Designing a nanobody against a DUF7166 domain-containing protein

A tryptophan sits on a strand of this target, a DUF7166 domain-containing protein, with glutamates nearby. The binding site spans these strands and an acidic helix.

Target sequence: MEQEQKDVIQDIYTTLGTTVGDKATEYEHHFKEGHNEWTETVNREEHLQAMIEWAIQQIENNFDGVK

Starting nanobody: QVQLVESGGGSVQAGGSLRLSCAASGNIDSIHLMGWFRQAPGKEREGVAALRWRSGKTYYADSVKGRFTVSLDNAKNTVYLQMNSLKPEDTALYYCAASRWYNAELFYNGSRVNYWGQGTQVTVSA

This is the structural model for those sequences.
Amino acid sequence: MEQEQKDVIQDIYTTLGTTVGDKATEYEHHFKEGHNEWTETVNREEHLQAMIEWAIQQIENNFDGVK
Amino acid sequence: QVQLVESGGGSVQAGGSLRLSCAASGNIDSIHLMGWFRQAPGKEREGVAALRWRSGKTYYADSVKGRFTVSLDNAKNTVYLQMNSLKPEDTALYYCAASRWYNAELFYNGSRVNYWGQGTQVTVSA
């Protein structure tokens, strides 16, 4: 496994670990589409869904044949 | 499986209004986002409006803000696009779309759309 792939796995591990421990009732998520930026306040259920989606995207973007 | 059925397209003169409907059926419990895309001849498909199914929060392309309104009727599992002050540049094939993903950016750019409708034509004459 190349160092770049190890770095991606470490980022996923650390981020998900932070997510497990960061227990709140509301979170701010920042979005950007083209020139538009906006913020949404989300509950923990939505936050967990978004973090899972982020991790899946990291795997797909950095590892061939996972899809 | 989720099926999306659009209706309400047609021809109007500039300044007119149309209301598009998209009825959703099937395994809709996991849908997080629904919305509308459009594609004019020779152009790339673009996001027009979206809404979060659970919260009702809405998003709009800059080109349609103030003129178009997306809304949800939970009882009918139907999403609407009210299009007012229509311009010739709004002429396009309009698609309903739905996603099981939460990420609005990936929905709006079309990369995480799970279900598409058949499309309904909107034609706006000068």

Every structure here is computed, and every verdict on binding is a prediction rather than a measurement. Numbering runs sequentially along each chain, without an antibody scheme. All mutations are in the binder, and each candidate is built on and compared with the running best.

The first candidate, p.Arg54Glu, p.Lys57Thr and p.Trp101Tyr, is predicted to be harmful and yields no reliable pose. In the starting binder, CDR2's Arg54 forms a salt bridge with target Glu46 and Lys57 rests on target Glu40, while CDR3's Trp101 covers target Glu53 and Ile56. Removing positive charge beside these acids is a plausible cause.

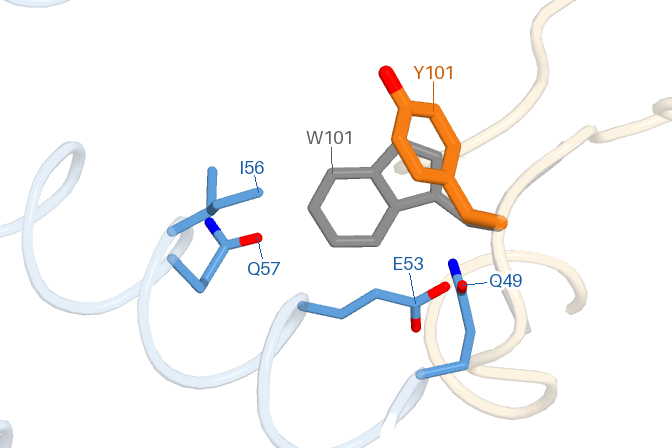
The p.Trp101Tyr variant overlaid on the earlier pose, with the old side chain gray, the new orange, and target Gln49, Glu53, Ile56 and Gln57 blue. Dashes in these pictures mark polar contacts in a single prediction; the discussion ignores those that don't recur across predictions.

Together, p.His32Tyr and p.Tyr108Asn are predicted to be helpful. In CDR1, histidine only grazes target Gln49, whereas the longer tyrosine lies against it and hydrogen-bonds to target Glu45. In CDR3, Asn108 keeps tyrosine's contact with target Glu33 and adds a hydrogen bond. Either could contribute, and both enter the running best.

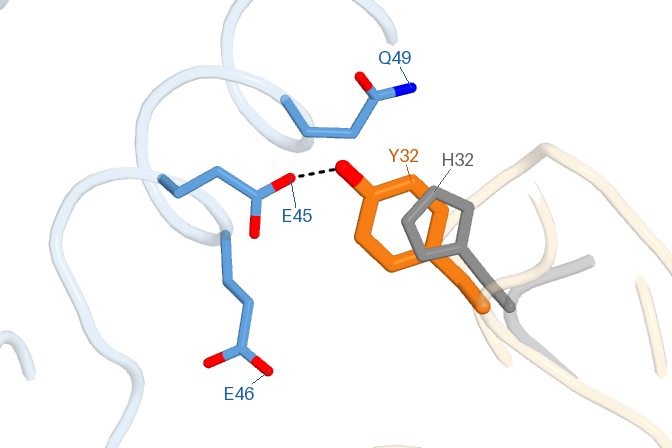
The p.His32Tyr mutation beside target Glu45, Glu46 and Gln49.

Combining p.Tyr32Leu, p.Arg52Leu and p.Arg112Ile is predicted to be very harmful, with no trustworthy pose. Aliphatic side chains cannot reproduce Tyr32's hydrogen bond, or the salt bridges from binder Arg52 (CDR2) to target Glu40 and binder Arg112 (CDR3) to target Glu60.

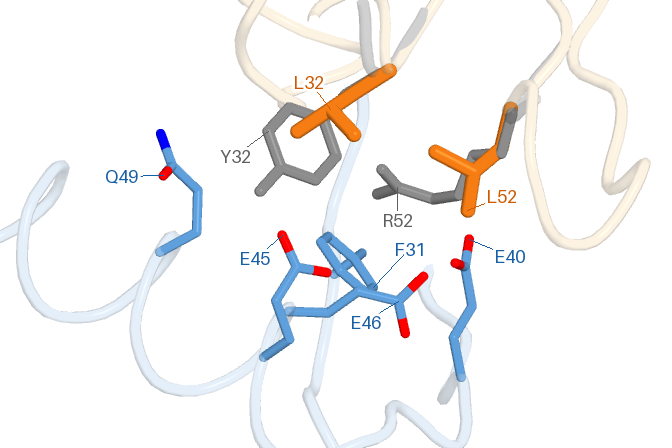
The p.Tyr32Leu and p.Arg52Leu variant overlaid on the earlier pose, near target Glu40, Glu45 and Gln49.

The pair p.Arg52Leu and p.Asn108Tyr is predicted to be very harmful, and the pose becomes uncertain. It gives up the salt bridge to target Glu40 and asparagine's hydrogen bond to target Glu33. Since the starting binder accommodates Tyr108, losing arginine is the likelier problem.

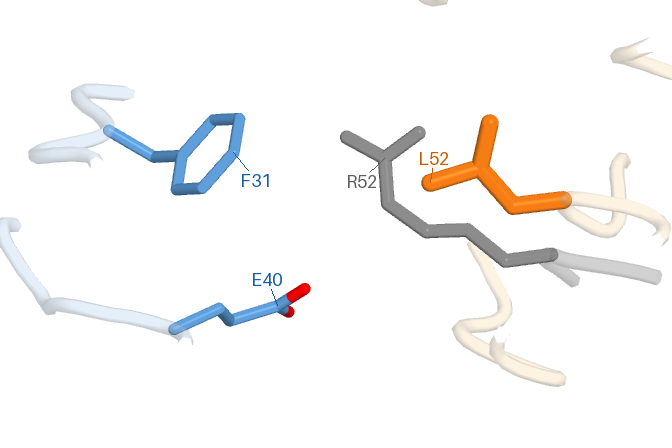
The p.Arg52Leu mutation near target Phe31 and Glu40.

For p.Arg54Lys with p.Leu106Arg, the prediction is harmful. CDR3's Arg106 adds a hydrogen bond to target Gln57, which leucine only packs against, but the shorter Lys54 scarcely reaches target Glu46 and loses the salt bridge. Positive charge alone may be insufficient at binder position 54.

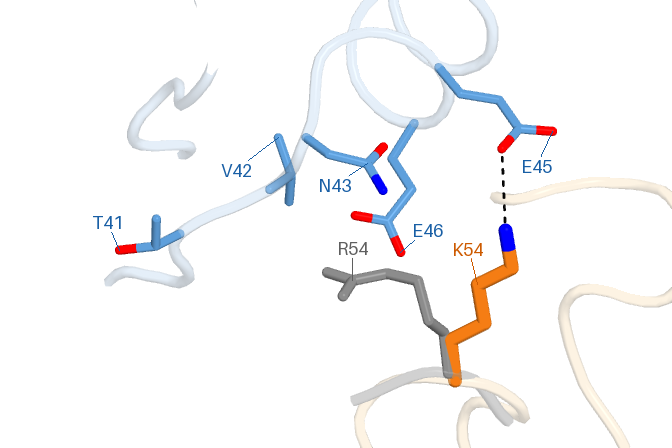
The p.Arg54Lys mutation near target Glu45 and Glu46.

Introducing p.Tyr32Ile and p.Leu106Lys is predicted to be very harmful. Isoleucine lacks the hydroxyl that reaches target Glu45, and lysine puts a charge where leucine meets target Gln57. Without a dependable pose, their effects remain unclear.

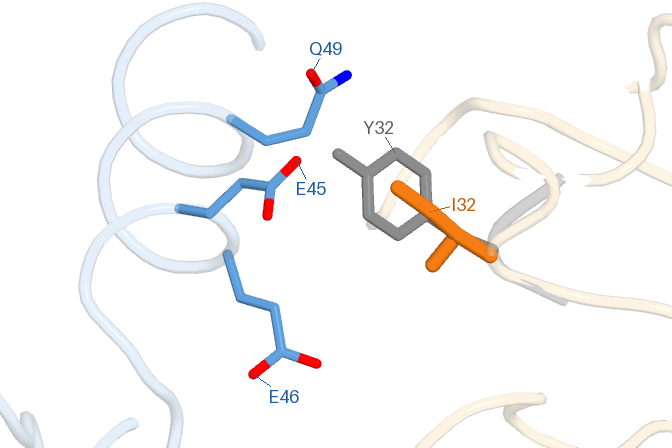
The p.Tyr32Ile mutation near target Glu45, Glu46 and Gln49.

A candidate with p.Arg52Trp, p.Arg100Pro and p.Tyr102Gln is predicted to be very harmful and has no convincing pose. It removes the cation facing target Glu40 and the CDR3 ring lying on target Val42 and Glu46. Binder Arg100 only brushes the helix, but proline could distort its loop.

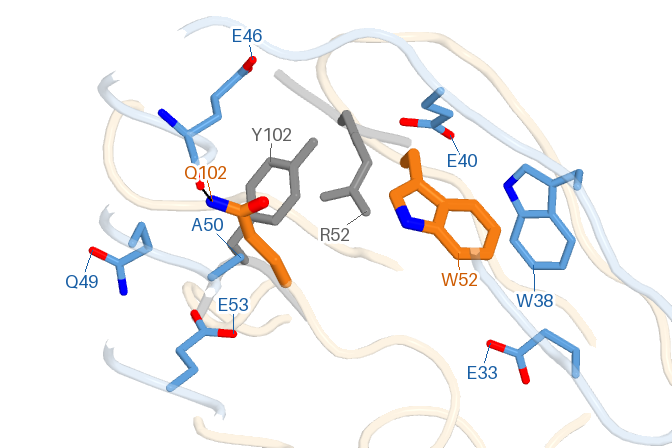
The p.Tyr102Gln and p.Arg52Trp mutations near target Trp38, Glu40, Glu46 and Glu53.

The set p.Tyr102Asn, p.Asn108Asp and p.Arg112Ile is predicted to be very harmful, again without a credible pose. Asparagine offers less packing surface than tyrosine, aspartate may repel target Glu33, and isoleucine cannot make arginine's polar contacts with target Gln57 and Glu60.

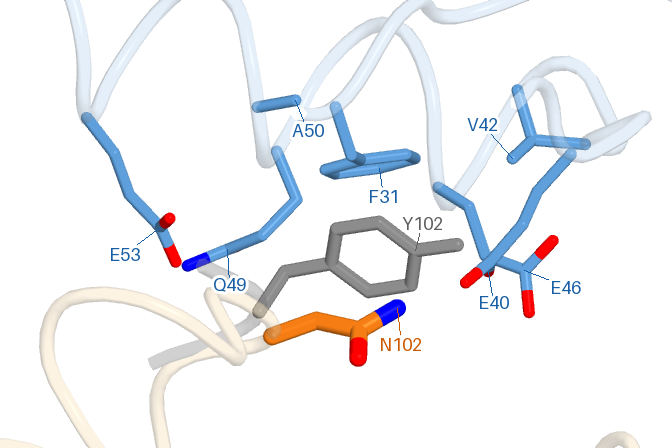
The p.Tyr102Asn variant overlaid on the earlier pose, near target Phe31, Val42 and Glu46.

On its own, p.Asn103Phe is predicted to be harmful, leaving the pose unresolved. This CDR3 asparagine meets target Glu53 through a backbone hydrogen bond, which phenylalanine could in principle keep. Perhaps the ring is too bulky for this spot.

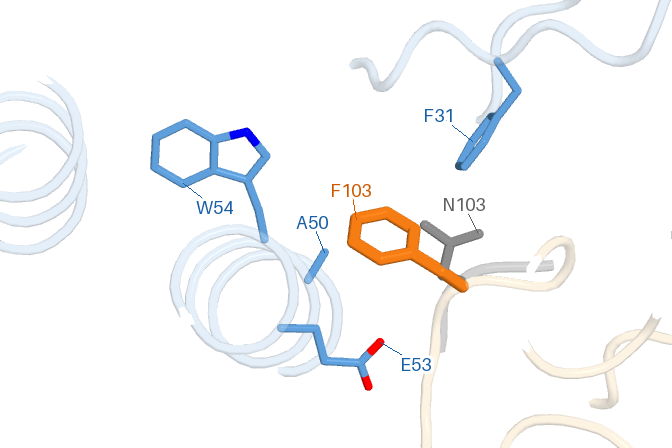
The p.Asn103Phe mutation near target Phe31, Ala50, Glu53 and Trp54.

Taken together, p.Tyr32Phe, p.Arg100Lys and p.Trp101Gln are predicted to be very harmful, and no firm pose emerges. Phenylalanine cannot hydrogen-bond to target Glu45, and glutamine lacks the broad ring covering target Glu53, Ile56 and Gln57. These losses seem more consequential than altering the lightly engaged binder Arg100.

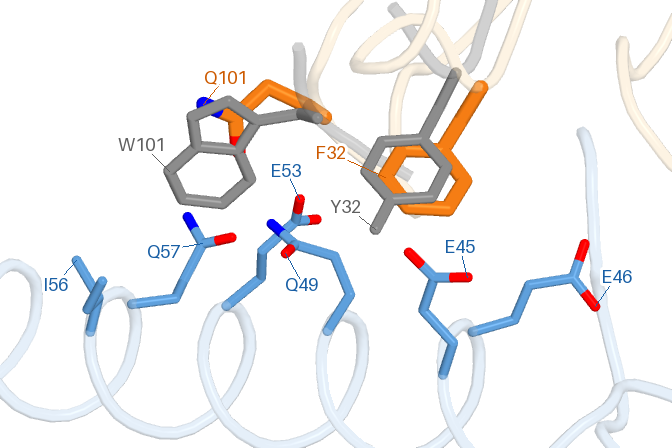
The p.Tyr32Phe and p.Trp101Gln mutations near target Glu45, Gln49, Glu53 and Ile56.

The single mutation p.Tyr59Asn is predicted to be helpful. This CDR2 tyrosine contacts target Trp38 and hydrogen-bonds to target Glu40, whereas asparagine lies against target Glu33 and Trp38. The pose shifts, bringing binder Arg52 and Lys57 onto that tryptophan, while Arg52 loses its bridge to Glu40. The smaller side chain may let the loop seat better, and it is carried forward.

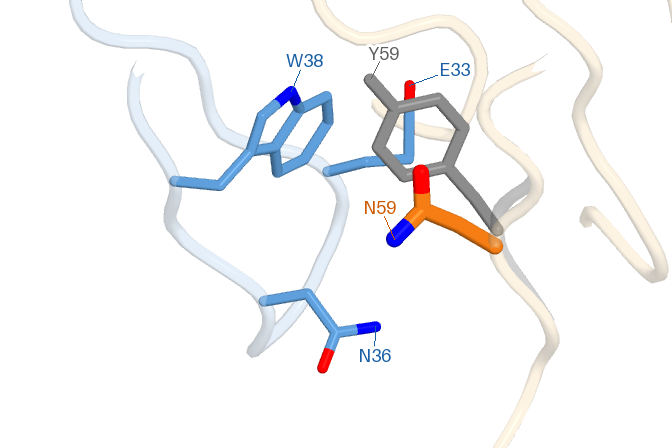
The p.Tyr59Asn mutation near target Glu33, Asn36 and Trp38, with the previous binder overlaid on the candidate's pose.

Pairing p.Glu105Asp with p.Leu106His in CDR3 is predicted to be very harmful, with no reliable pose. Binder Glu105 sits close to the like charge of target Glu33 and hydrogen-bonds to the backbone of target Gly34, while binder Leu106 makes a backbone hydrogen bond with Glu33. These contacts do not explain so large a loss.

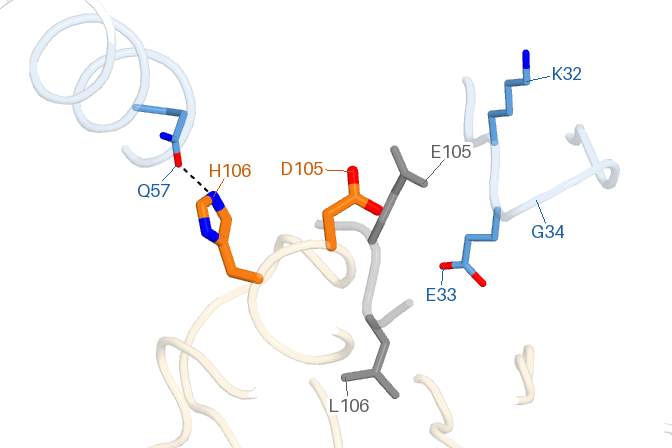
The p.Glu105Asp and p.Leu106His mutations near target Lys32, Glu33, Gly34 and Gln57.

Alone, p.Lys57Arg is predicted to be helpful, and it joins the running best. Both side chains rest on target Trp38, so no new contact accounts for the gain. Arginine's flat guanidinium group may simply suit the aromatic ring better.

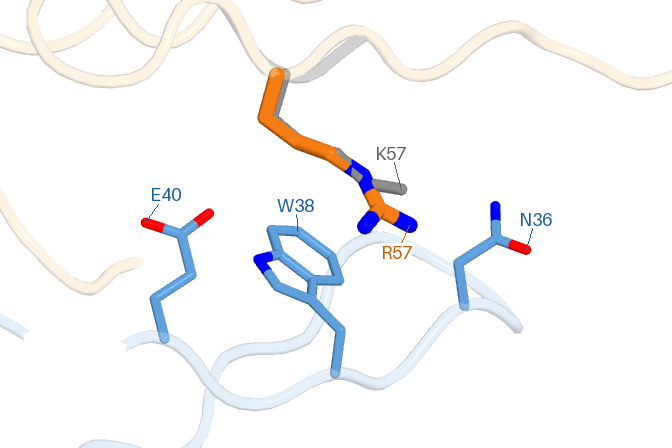
The p.Lys57Arg mutation near target Asn36, Trp38 and Glu40.

The CDR3 combination p.Tyr102Asn, p.Phe107Met and p.Ser111Glu is predicted to be harmful. Asn102 retains the backbone hydrogen bond to target Glu53 but loses tyrosine's packing on target Phe31, Glu46 and Gln49, a likely cost. Met107 preserves the contacts with target Glu33, and binder position 111 stays unengaged. Binder Arg52 also loses the salt bridge it has by now formed with Glu33.

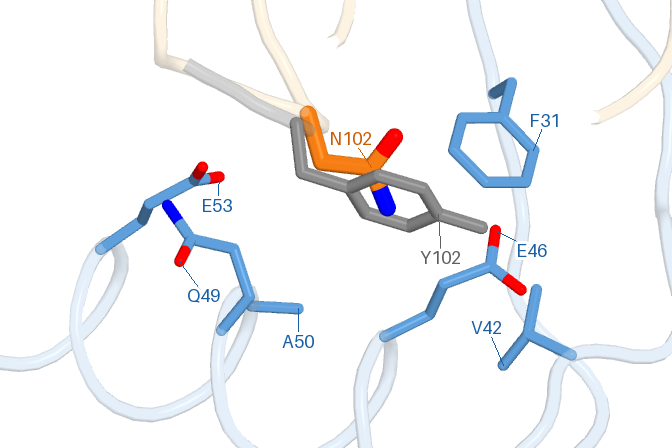
The p.Tyr102Asn mutation near target Phe31, Glu46, Gln49 and Glu53.

With p.Arg54His and p.Ser111Phe, the predicted effect is very harmful. Arginine bridges target Glu45 and Glu46, whereas the shorter, mostly neutral histidine hardly touches Glu46. The new phenylalanine only skims target Gln57, apparently offering little in return.

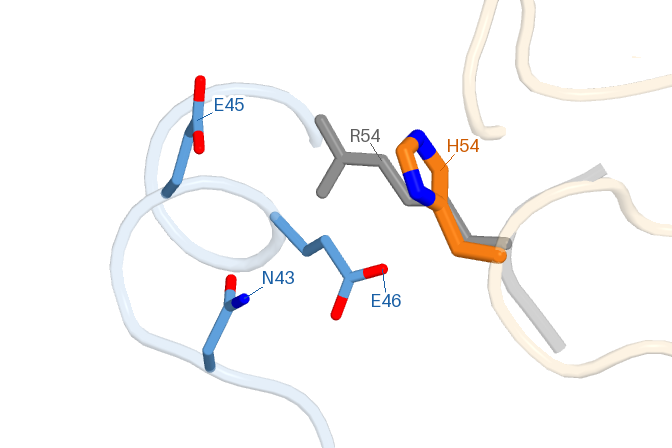
The p.Arg54His mutation near target Asn43, Glu45 and Glu46.

Making p.Ser55Asn, p.Tyr102Ile and p.Glu105Asp together is predicted to be helpful. In CDR2, Asn55 hydrogen-bonds to target Glu40, which serine barely reaches, and binder Arg54 and Arg57 gain salt bridges to that acid. Ile102 keeps tyrosine's packing and adds target Ala50, suggesting that nonpolar bulk suffices. Asp105 retains the bond to target Gly34, loses contact with target Lys32 and eases the close like-charge approach to target Glu33. All are carried forward, with no way to divide the credit. Asp105's acceptance here casts suspicion on p.Leu106His in the earlier pair.

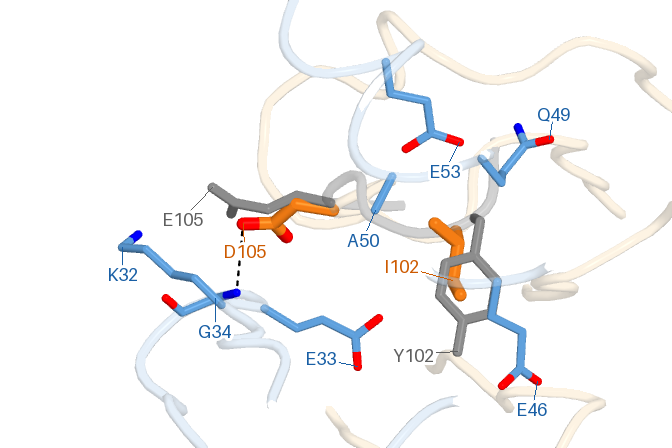
The p.Tyr102Ile and p.Glu105Asp mutations near target Glu33, Gly34, Glu46 and Ala50.

The combination p.Trp53Thr, p.Arg100Thr and p.Asn109Glu is predicted to be harmless but no improvement, so the running best stands. Binder positions 53 and 109 make no lasting target contact, and threonine keeps arginine's backbone hydrogen bond to target Gln49. The bridges from binder Arg54 and Arg57 to target Glu40 disappear, suggesting that they are dispensable.

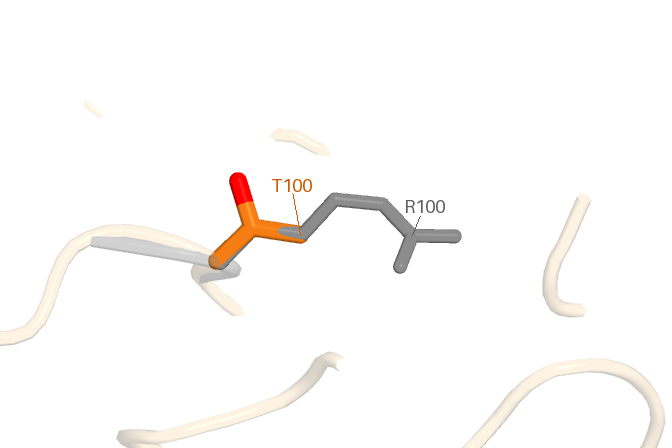
The p.Arg100Thr mutation, with no target residue near enough to draw.

The overall best carries p.His32Tyr, p.Ser55Asn, p.Lys57Arg, p.Tyr59Asn, p.Tyr102Ile, p.Glu105Asp and p.Tyr108Asn. It is predicted to bind far better than the start, with a confidently modelled interface.

Final nanobody: QVQLVESGGGSVQAGGSLRLSCAASGNIDSIYLMGWFRQAPGKEREGVAALRWRNGRTNYADSVKGRFTVSLDNAKNTVYLQMNSLKPEDTALYYCAASRWINADLFNNGSRVNYWGQGTQVTVSA

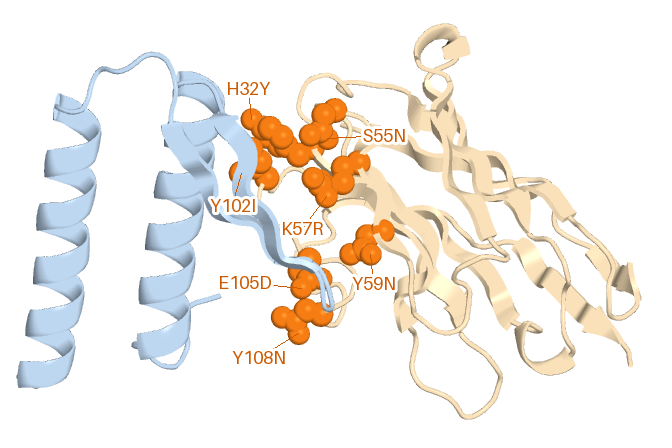
The whole final complex, target pale blue and binder pale orange, with side chains that differ from the start as orange spheres.

On the target's strands, the predictions favor arginines and small amides from CDR2. Binder Arg52 and Arg57 lie on target Trp38, Arg52 pairs with target Glu33, and Arg54 reaches over to the helix at target Glu46. Binder Asn55 hydrogen-bonds to target Glu40, and Asn59 to target Asn36 and the Glu33 backbone.

Along the helix, they favor nonpolar surface bordered by polar contacts. Binder Tyr32 rests on target Gln49, Trp101 covers target Glu53 and Ile56, and Ile102 packs from target Phe31 to Ala50. Binder Asn103 hydrogen-bonds to target Glu53, and Arg112 pairs with target Glu60.

The predictions argue against replacing binder arginines 52, 54 and 112, the rings at 32 and 101, or the nonpolar bulk at 102, although that evidence comes from combined mutations. Single mutations give the clearest preferences: arginine over lysine at binder position 57, asparagine over tyrosine at 59, and asparagine over phenylalanine at 103.